Interviewer: The target is the gliding motility lipoprotein GldH, from unclassified Bacteroidota: MIIRKAKTFYLLAVCIFLLSSCDNKRYFEEYTEIPGQSWNRANILKYNVNISDTKMPFNIFLDIRNSGKYNYSNIYVFLKTQSPDNIVRIDTIQCVIADDNGRWLGKGIGDLWDNQILLRRNVVFPDTGNYIFEIEQAMREEVLEHISDVGIRIEKAIAN

The starting design is an 80-residue minibinder: QPPFKYQFPFELPDDLTPEEREIVERAFAPPDPDDDEVYVVLGPPLNAAATKFMLMRKDKPEEYKGLSDAELLKKFLALR

In silico complex, binder last:
Amino acid sequence: MIIRKAKTFYLLAVCIFLLSSCDNKRYFEEYTEIPGQSWNRANILKYNVNISDTKMPFNIFLDIRNSGKYNYSNIYVFLKTQSPDNIVRIDTIQCVIADDNGRWLGKGIGDLWDNQILLRRNVVFPDTGNYIFEIEQAMREEVLEHISDVGIRIEKAIAN
Amino acid sequence: QPPFKYQFPFELPDDLTPEEREIVERAFAPPDPDDDEVYVVLGPPLNAAATKFMLMRKDKPEEYKGLSDAELLKKFLALR
Repeated sequence: MIIRKAKTFYLLAVCIFLLSSCDNKRYFEEYTEIPGQSWNRANILKYNVNISDTKMPFNIFLDIRNSGKYNYSNIYVFLKTQSPDNIVRIDTIQCVIADDNGRWLGKGIGDLWDNQILLRRNVVFPDTGNYIFEIEQAMREEVLEHISDVGIRIEKAIAN
Repeated sequence: QPPFKYQFPFELPDDLTPEEREIVERAFAPPDPDDDEVYVVLGPPLNAAATKFMLMRKDKPEEYKGLSDAELLKKFLALR
């Protein structure tokens, strides 16, 4: 009886832990490490996302990890979206990563700051299939320094 | 103490009028985090004017070759 109750409690605790670790909104998330933390404008990051729902709205985020040495409060990117039928759209988006007082807005771990920056809210995909997202840094420098990782996150838009 | 340097993706001319500056700042503003309208992923761009200017600057068509960023921006603002 005691062994059975402890085993049951352990199984329940594992289930609760697994449930608390779930990211129920996540549809797609992928990171790319930037070599030397030096993001060349020619280094266009590419993400293949399969979309199977044409009615659900999604939120699209840039995942960006900056070091504390990054020189700016913001980052401009080009987001290129190619549909399964090869229709292309390009957007220019400002990503804000520090506040007016110079404090990093991301979640800090060591000398790195993780940002999840809204690129586009409540988007509906018109067709099912493979969508290609490309991210290019659009700052003035050919090489944008002190960017450790860049990624894209697509999550289901859940009403508040 | 001043914050980290905010950086426009190109050099702004020194002689923008207040109206011109407002147009540029609005076109290049970050997404509104409180906007919960539903969009089609291939619908109108959120900042079509900013994207058009940035692509013209990047690709520099023959008719705009030799223009500085400032001259190109002034020409673009005049066409709006």

Where does it sit?

Designer: Its loops spread across the target's strands and adjoining loops, from Ser73, Tyr76 and Arg140 to Arg89 and Val124, while its second helix meets the target's Phe78 and Thr92. All structures and binding changes here are computed predictions, not measurements.

Interviewer: What does the swap L46I do?

Designer: The binder's loop residue Leu46 rests against target Arg120. The predicted effect is neutral, so the start remains the running best. Ile46 keeps that contact, adds target Asp91, Ile93 and Leu119, and hydrogen-bonds to Asp91 through its backbone. Packing lost nearby may offset this.

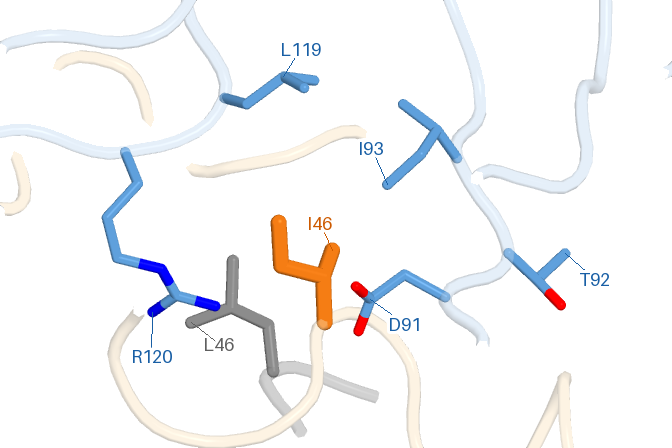
L46I, with the old side chain gray, the new one orange, and target Asp91, Ile93, Leu119 and Arg120 blue. Each close-up shows one of several predicted models, with close polar atoms joined by dashes; the text follows the consensus of the predictions, so the two can differ.

Interviewer: And V40S?

Designer: Val40, in the same binder loop, lies against target Pro126. The modelled interaction gets stronger, making this variant the running best. Ser40 only grazes the target, but the binder's Pro33 and Leu46 gain packing with target Leu118 and Leu119. A small polar residue may let the loop settle differently.

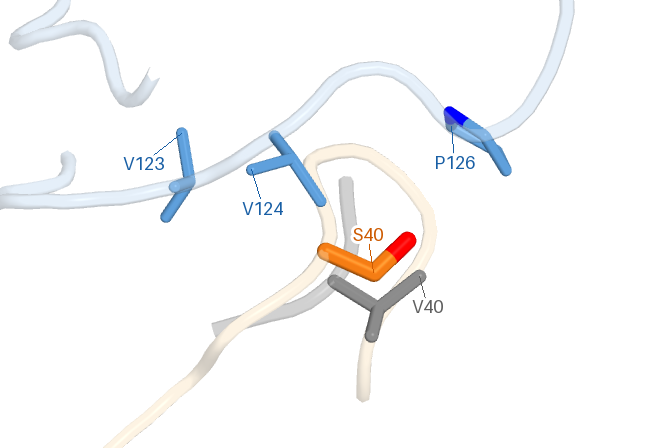
V40S beside target Val123, Val124 and Pro126.

Interviewer: What about F8Q with P33A?

Designer: In the binder's loops, Phe8 bonds through its backbone to target Arg140, and Pro33 touches target Leu118. The predicted effect is negative, and both swaps are dropped. The replacements make little contact, and hydrogen bonds to target Tyr76 disappear. Losing either ring could be responsible.

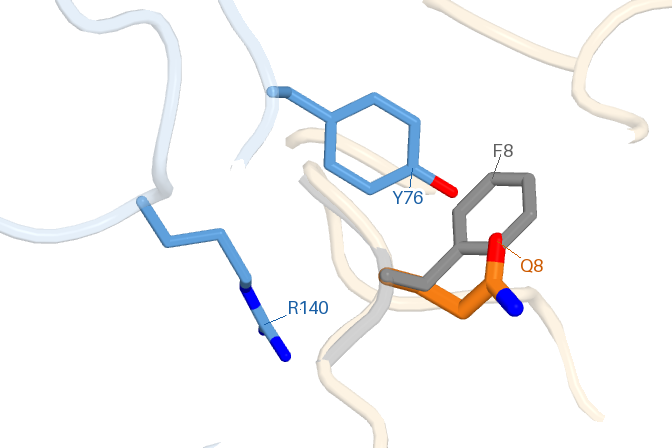
F8Q near target Tyr76 and Arg140.

Interviewer: How does F10W fare?

Designer: The backbone of binder Phe10 also bonds to target Arg140. With tryptophan the modelled interaction gets weaker, so phenylalanine stays. The bond survives, while binder Leu46 loses target Leu119. The local contacts don't explain the decline.

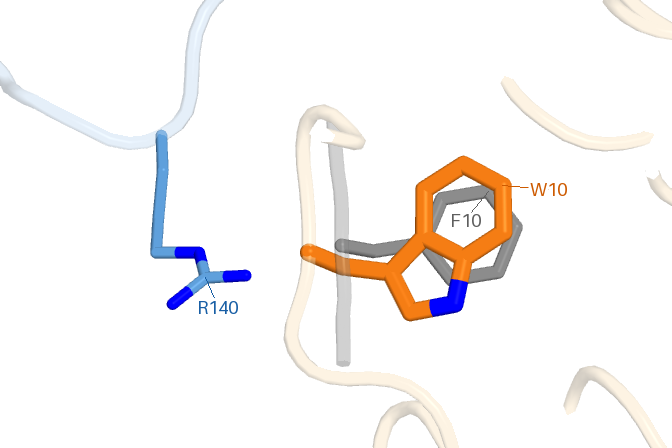
F10W with target Arg140.

Interviewer: And Q1K?

Designer: Gln1, at the binder's tip, has no lasting contact. The modelled interaction is about the same, and the swap isn't kept. Lysine finds no stable partner either, probably leaving its charge irrelevant.

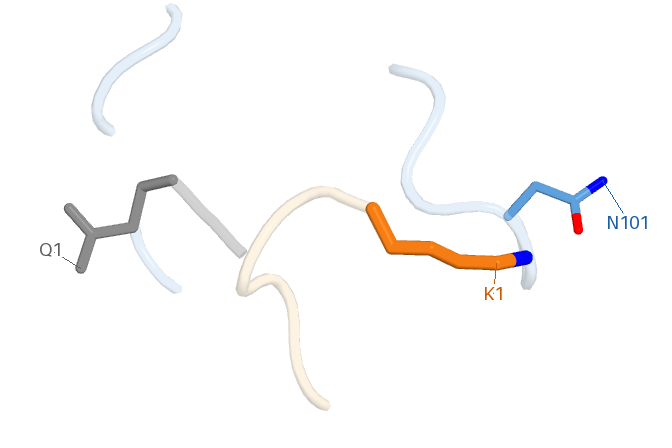
Q1K near target Asn101, with the old binder overlaid on the new pose.

Interviewer: What happens with F8Y and L46I together?

Designer: Binder Phe8 has its backbone bond to target Arg140, while binder Leu46 now bonds to target Asp91 and nestles against it, Leu119 and Arg120. The predicted effect is positive, and both swaps join the running best. The backbone bonds persist, and binder Tyr6 shifts from target Tyr76 and Gln94 to Ser73, Val96 and a hydrogen bond with Ala98's backbone. That shift may help. L46I alone is neutral in the starting design, which hints at Tyr8 or the combination, but neither swap is isolated here.

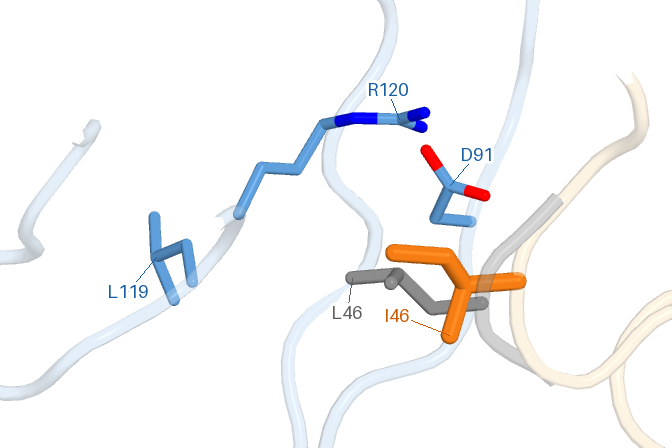
L46I among target Asp91, Leu119 and Arg120.

Interviewer: And P33I with L42I?

Designer: Binder Pro33 now just brushes target Arg121. Binder Leu42 touches target Ser83, Ile87 and Pro126, with a backbone bond to Arg89. Little changes in the modelled interaction, so neither swap is retained. Ile33 gains packing with target Leu118, Leu119 and Arg121, whereas Ile42 keeps only the backbone bond. Gain and loss may cancel.

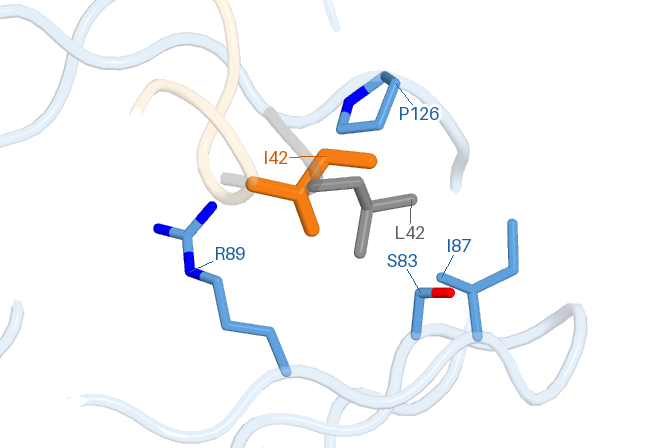
L42I with target Ser83, Ile87, Arg89 and Pro126.

Interviewer: What does D34E do?

Designer: The binder's loop residue Asp34 has no regular partner. The predicted effect is neutral, leaving the running best as it is. The longer glutamate only skims target Arg121, apparently too little for the opposite charges to matter.

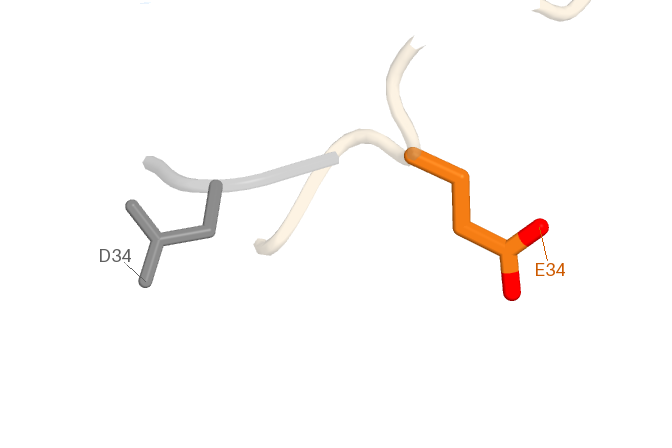
D34E, with the old binder overlaid on the new pose and no target residue close enough to draw.

Interviewer: And P45D?

Designer: Binder Pro45 lightly touches target Ile90 and Asp91. The modelled interaction holds level, and proline stays. Asp45 leans on target Arg89 without forming a salt bridge, and binder Tyr6 trades its recent contacts for target Gln94, perhaps an even exchange overall.

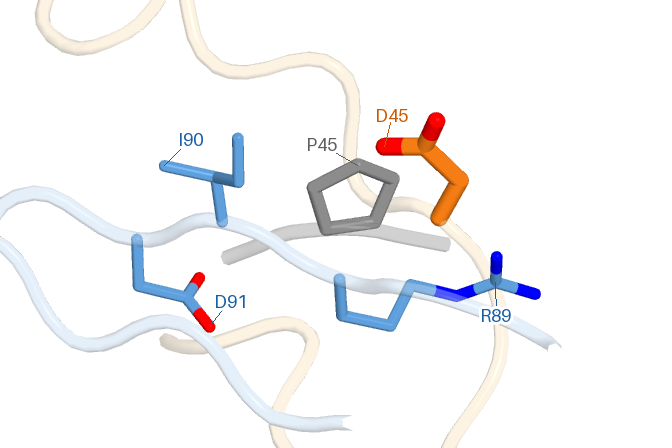
P45D beside target Arg89, Ile90 and Asp91.

Interviewer: How about F4Y?

Designer: Phe4, in the binder's opening loop, sits against target Ala98, Gly102 and Trp104. The predicted effect is negligible, so the swap is left out. Tyr4 meets target Asp100 instead, suggesting that this area accommodates either aromatic ring.

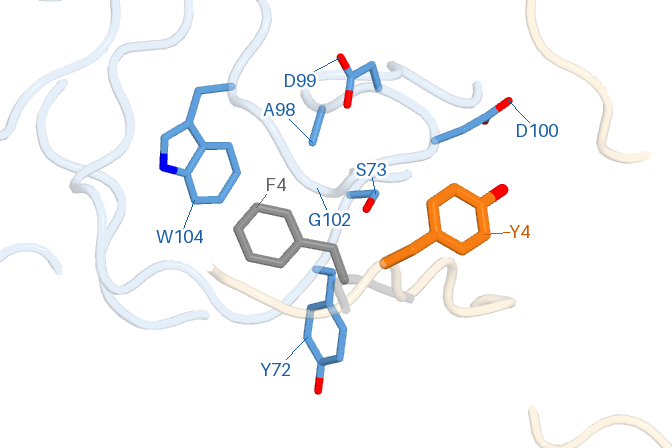
F4Y with target Ala98, Asp100, Gly102 and Trp104.

Interviewer: What about P9E with E11Q?

Designer: Binder Pro9 rests on target Tyr76, and binder Glu11 grazes target Arg140. The modelled interaction gets much weaker, and the pair is discarded. Glu9 makes a salt bridge and hydrogen bonds with target Arg140, while Gln11 has no lasting contact. However, binder Lys5 loses its backbone pairing with target Ser73, and binder Tyr6 loses packing. The new bonds may come at the cost of the loop's fit, though neither swap can be blamed alone.

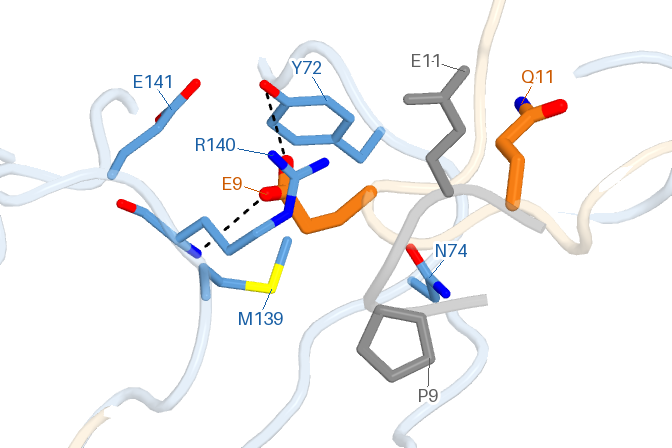
P9E and E11Q near target Asn74, Met139 and Arg140, with the old binder overlaid on the new pose.

Interviewer: And G43R with I46Y?

Designer: The binder's Gly43 and Ile46 bond through their backbones to target Arg89 and Asp91, respectively. This variant has a negative predicted effect and is set aside. Arg43 lies close to target Arg120, and Tyr46 hardly reaches Asp91. Repulsion between positive charges, lost glycine flexibility or tyrosine's bulk could each contribute.

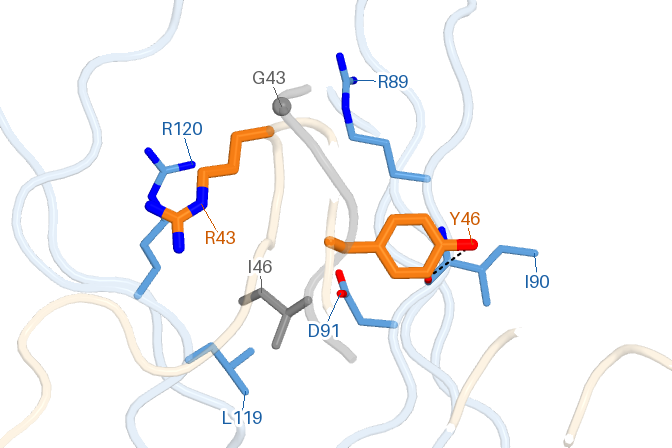
I46Y and G43R with target Arg89, Asp91 and Arg120.

Interviewer: What does P9N do by itself?

Designer: It removes the binder's proline ring from target Tyr76. The modelled interaction gets weaker, so Pro9 remains. Asn9 makes only glancing contacts, and binder Tyr6 loses its bond to target Ala98. A polar amide probably replaces proline poorly against an aromatic ring.

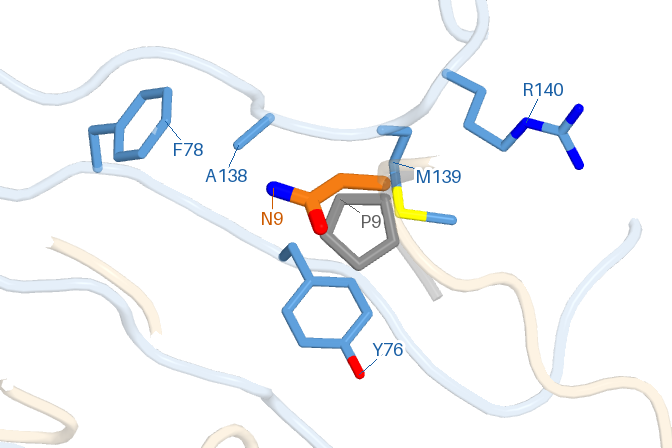
P9N among target Tyr76, Phe78, Met139 and Arg140.

Interviewer: And P9V with P30A?

Designer: Binder Pro9 touches target Tyr76, and binder Pro30 touches target Gln94 and Val96. The predicted effect is strongly negative, and both prolines stay. Val9 still reaches Tyr76, but Ala30 scarcely meets its partners, and the binder's Phe4 and Tyr6 lose contacts. Proline's rigidity may matter at either position, as may its packing at 30.

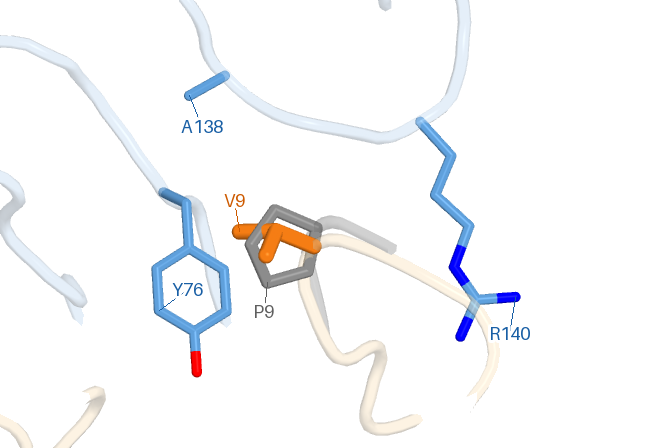
P9V beside target Tyr76, Ala138 and Arg140.

Interviewer: How does M54Y fare?

Designer: Met54, on the binder's second helix, lies against target Phe78. Here the modelled interaction gets far weaker, so methionine is kept. Tyr54 touches target Phe78 and Thr92, yet the binder's Asp35, Asp36 and Val38 lose contacts with target Arg121, Asn122 and Val124. The rigid ring may shift the binder where flexible methionine fits.

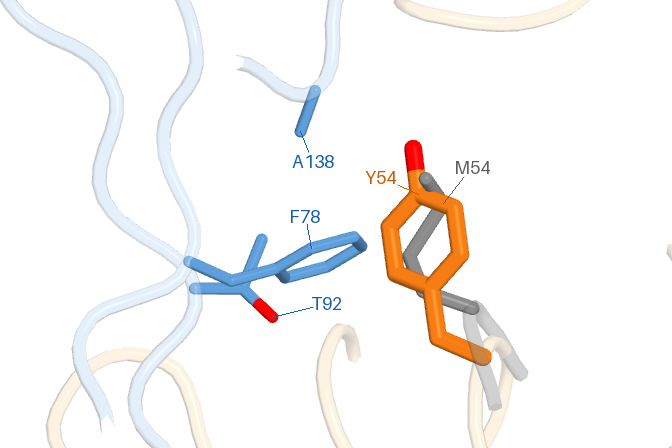
M54Y with target Phe78, Thr92 and Ala138.

Interviewer: And D36S?

Designer: The binder's loop residue Asp36 forms a salt bridge with target Arg121 and a backbone bond to Asn122. The predicted effect is positive, and this becomes the running best. Ser36 has no lasting contact, but binder Asp34 takes over the salt bridge, and binder Pro33 settles against target Leu118 and Arg120. That rearrangement may outweigh the backbone bonds lost nearby.

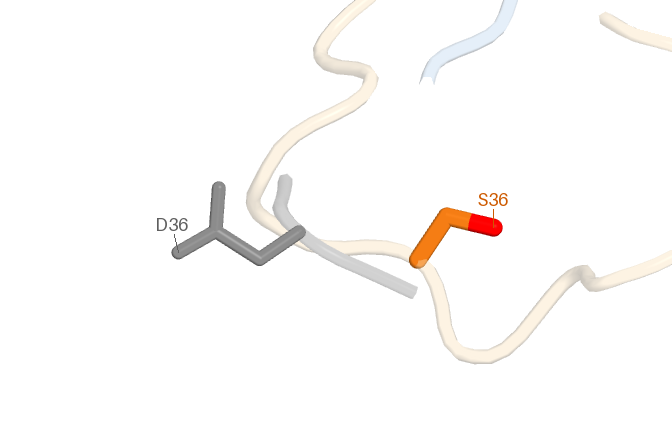
D36S, with the old binder overlaid on the new pose and no target residue close enough to draw.

Interviewer: Which design comes out best overall?

Designer: The one carrying F8Y, D36S, V40S and L46I. Its interface is confidently predicted, and its modelled interaction is much stronger than the starting design's: QPPFKYQYPFELPDDLTPEEREIVERAFAPPDPDDSEVYSVLGPPINAAATKFMLMRKDKPEEYKGLSDAELLKKFLALR

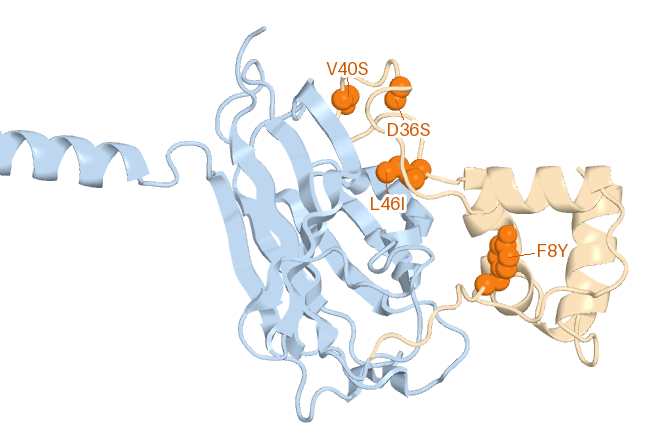
The final complex, with the target pale blue, the binder pale orange and the changed side chains as orange spheres.

Interviewer: What does this target want from a binder?

Designer: The predictions favor loops that pair backbone to backbone with the target: binder Lys5 with target Ser73, binder Tyr39 and Val41 with target Val124, and binder Ile46 with target Thr92. Around these they favor nonpolar packing, with binder Pro9 on target Tyr76, binder Pro30 on target Gln94 and Val96, and the flexible binder Met54 on target Phe78. The binder's Thr51 adds hydrogen bonds to target Thr92, and its Asp34 supplies an acid for target Arg121.

Elsewhere on the binder, they favor aromatic rings at 4, 6 and 8, leucine or isoleucine at 46, and serines at 36 and 40, which seem to help through their neighbors. They disfavor replacing Pro9, putting tryptophan at 10 or tyrosine at 54 and, less certainly, placing a positive charge beside target Arg120. A new contact appears to be worth little if it unsettles the surrounding loops.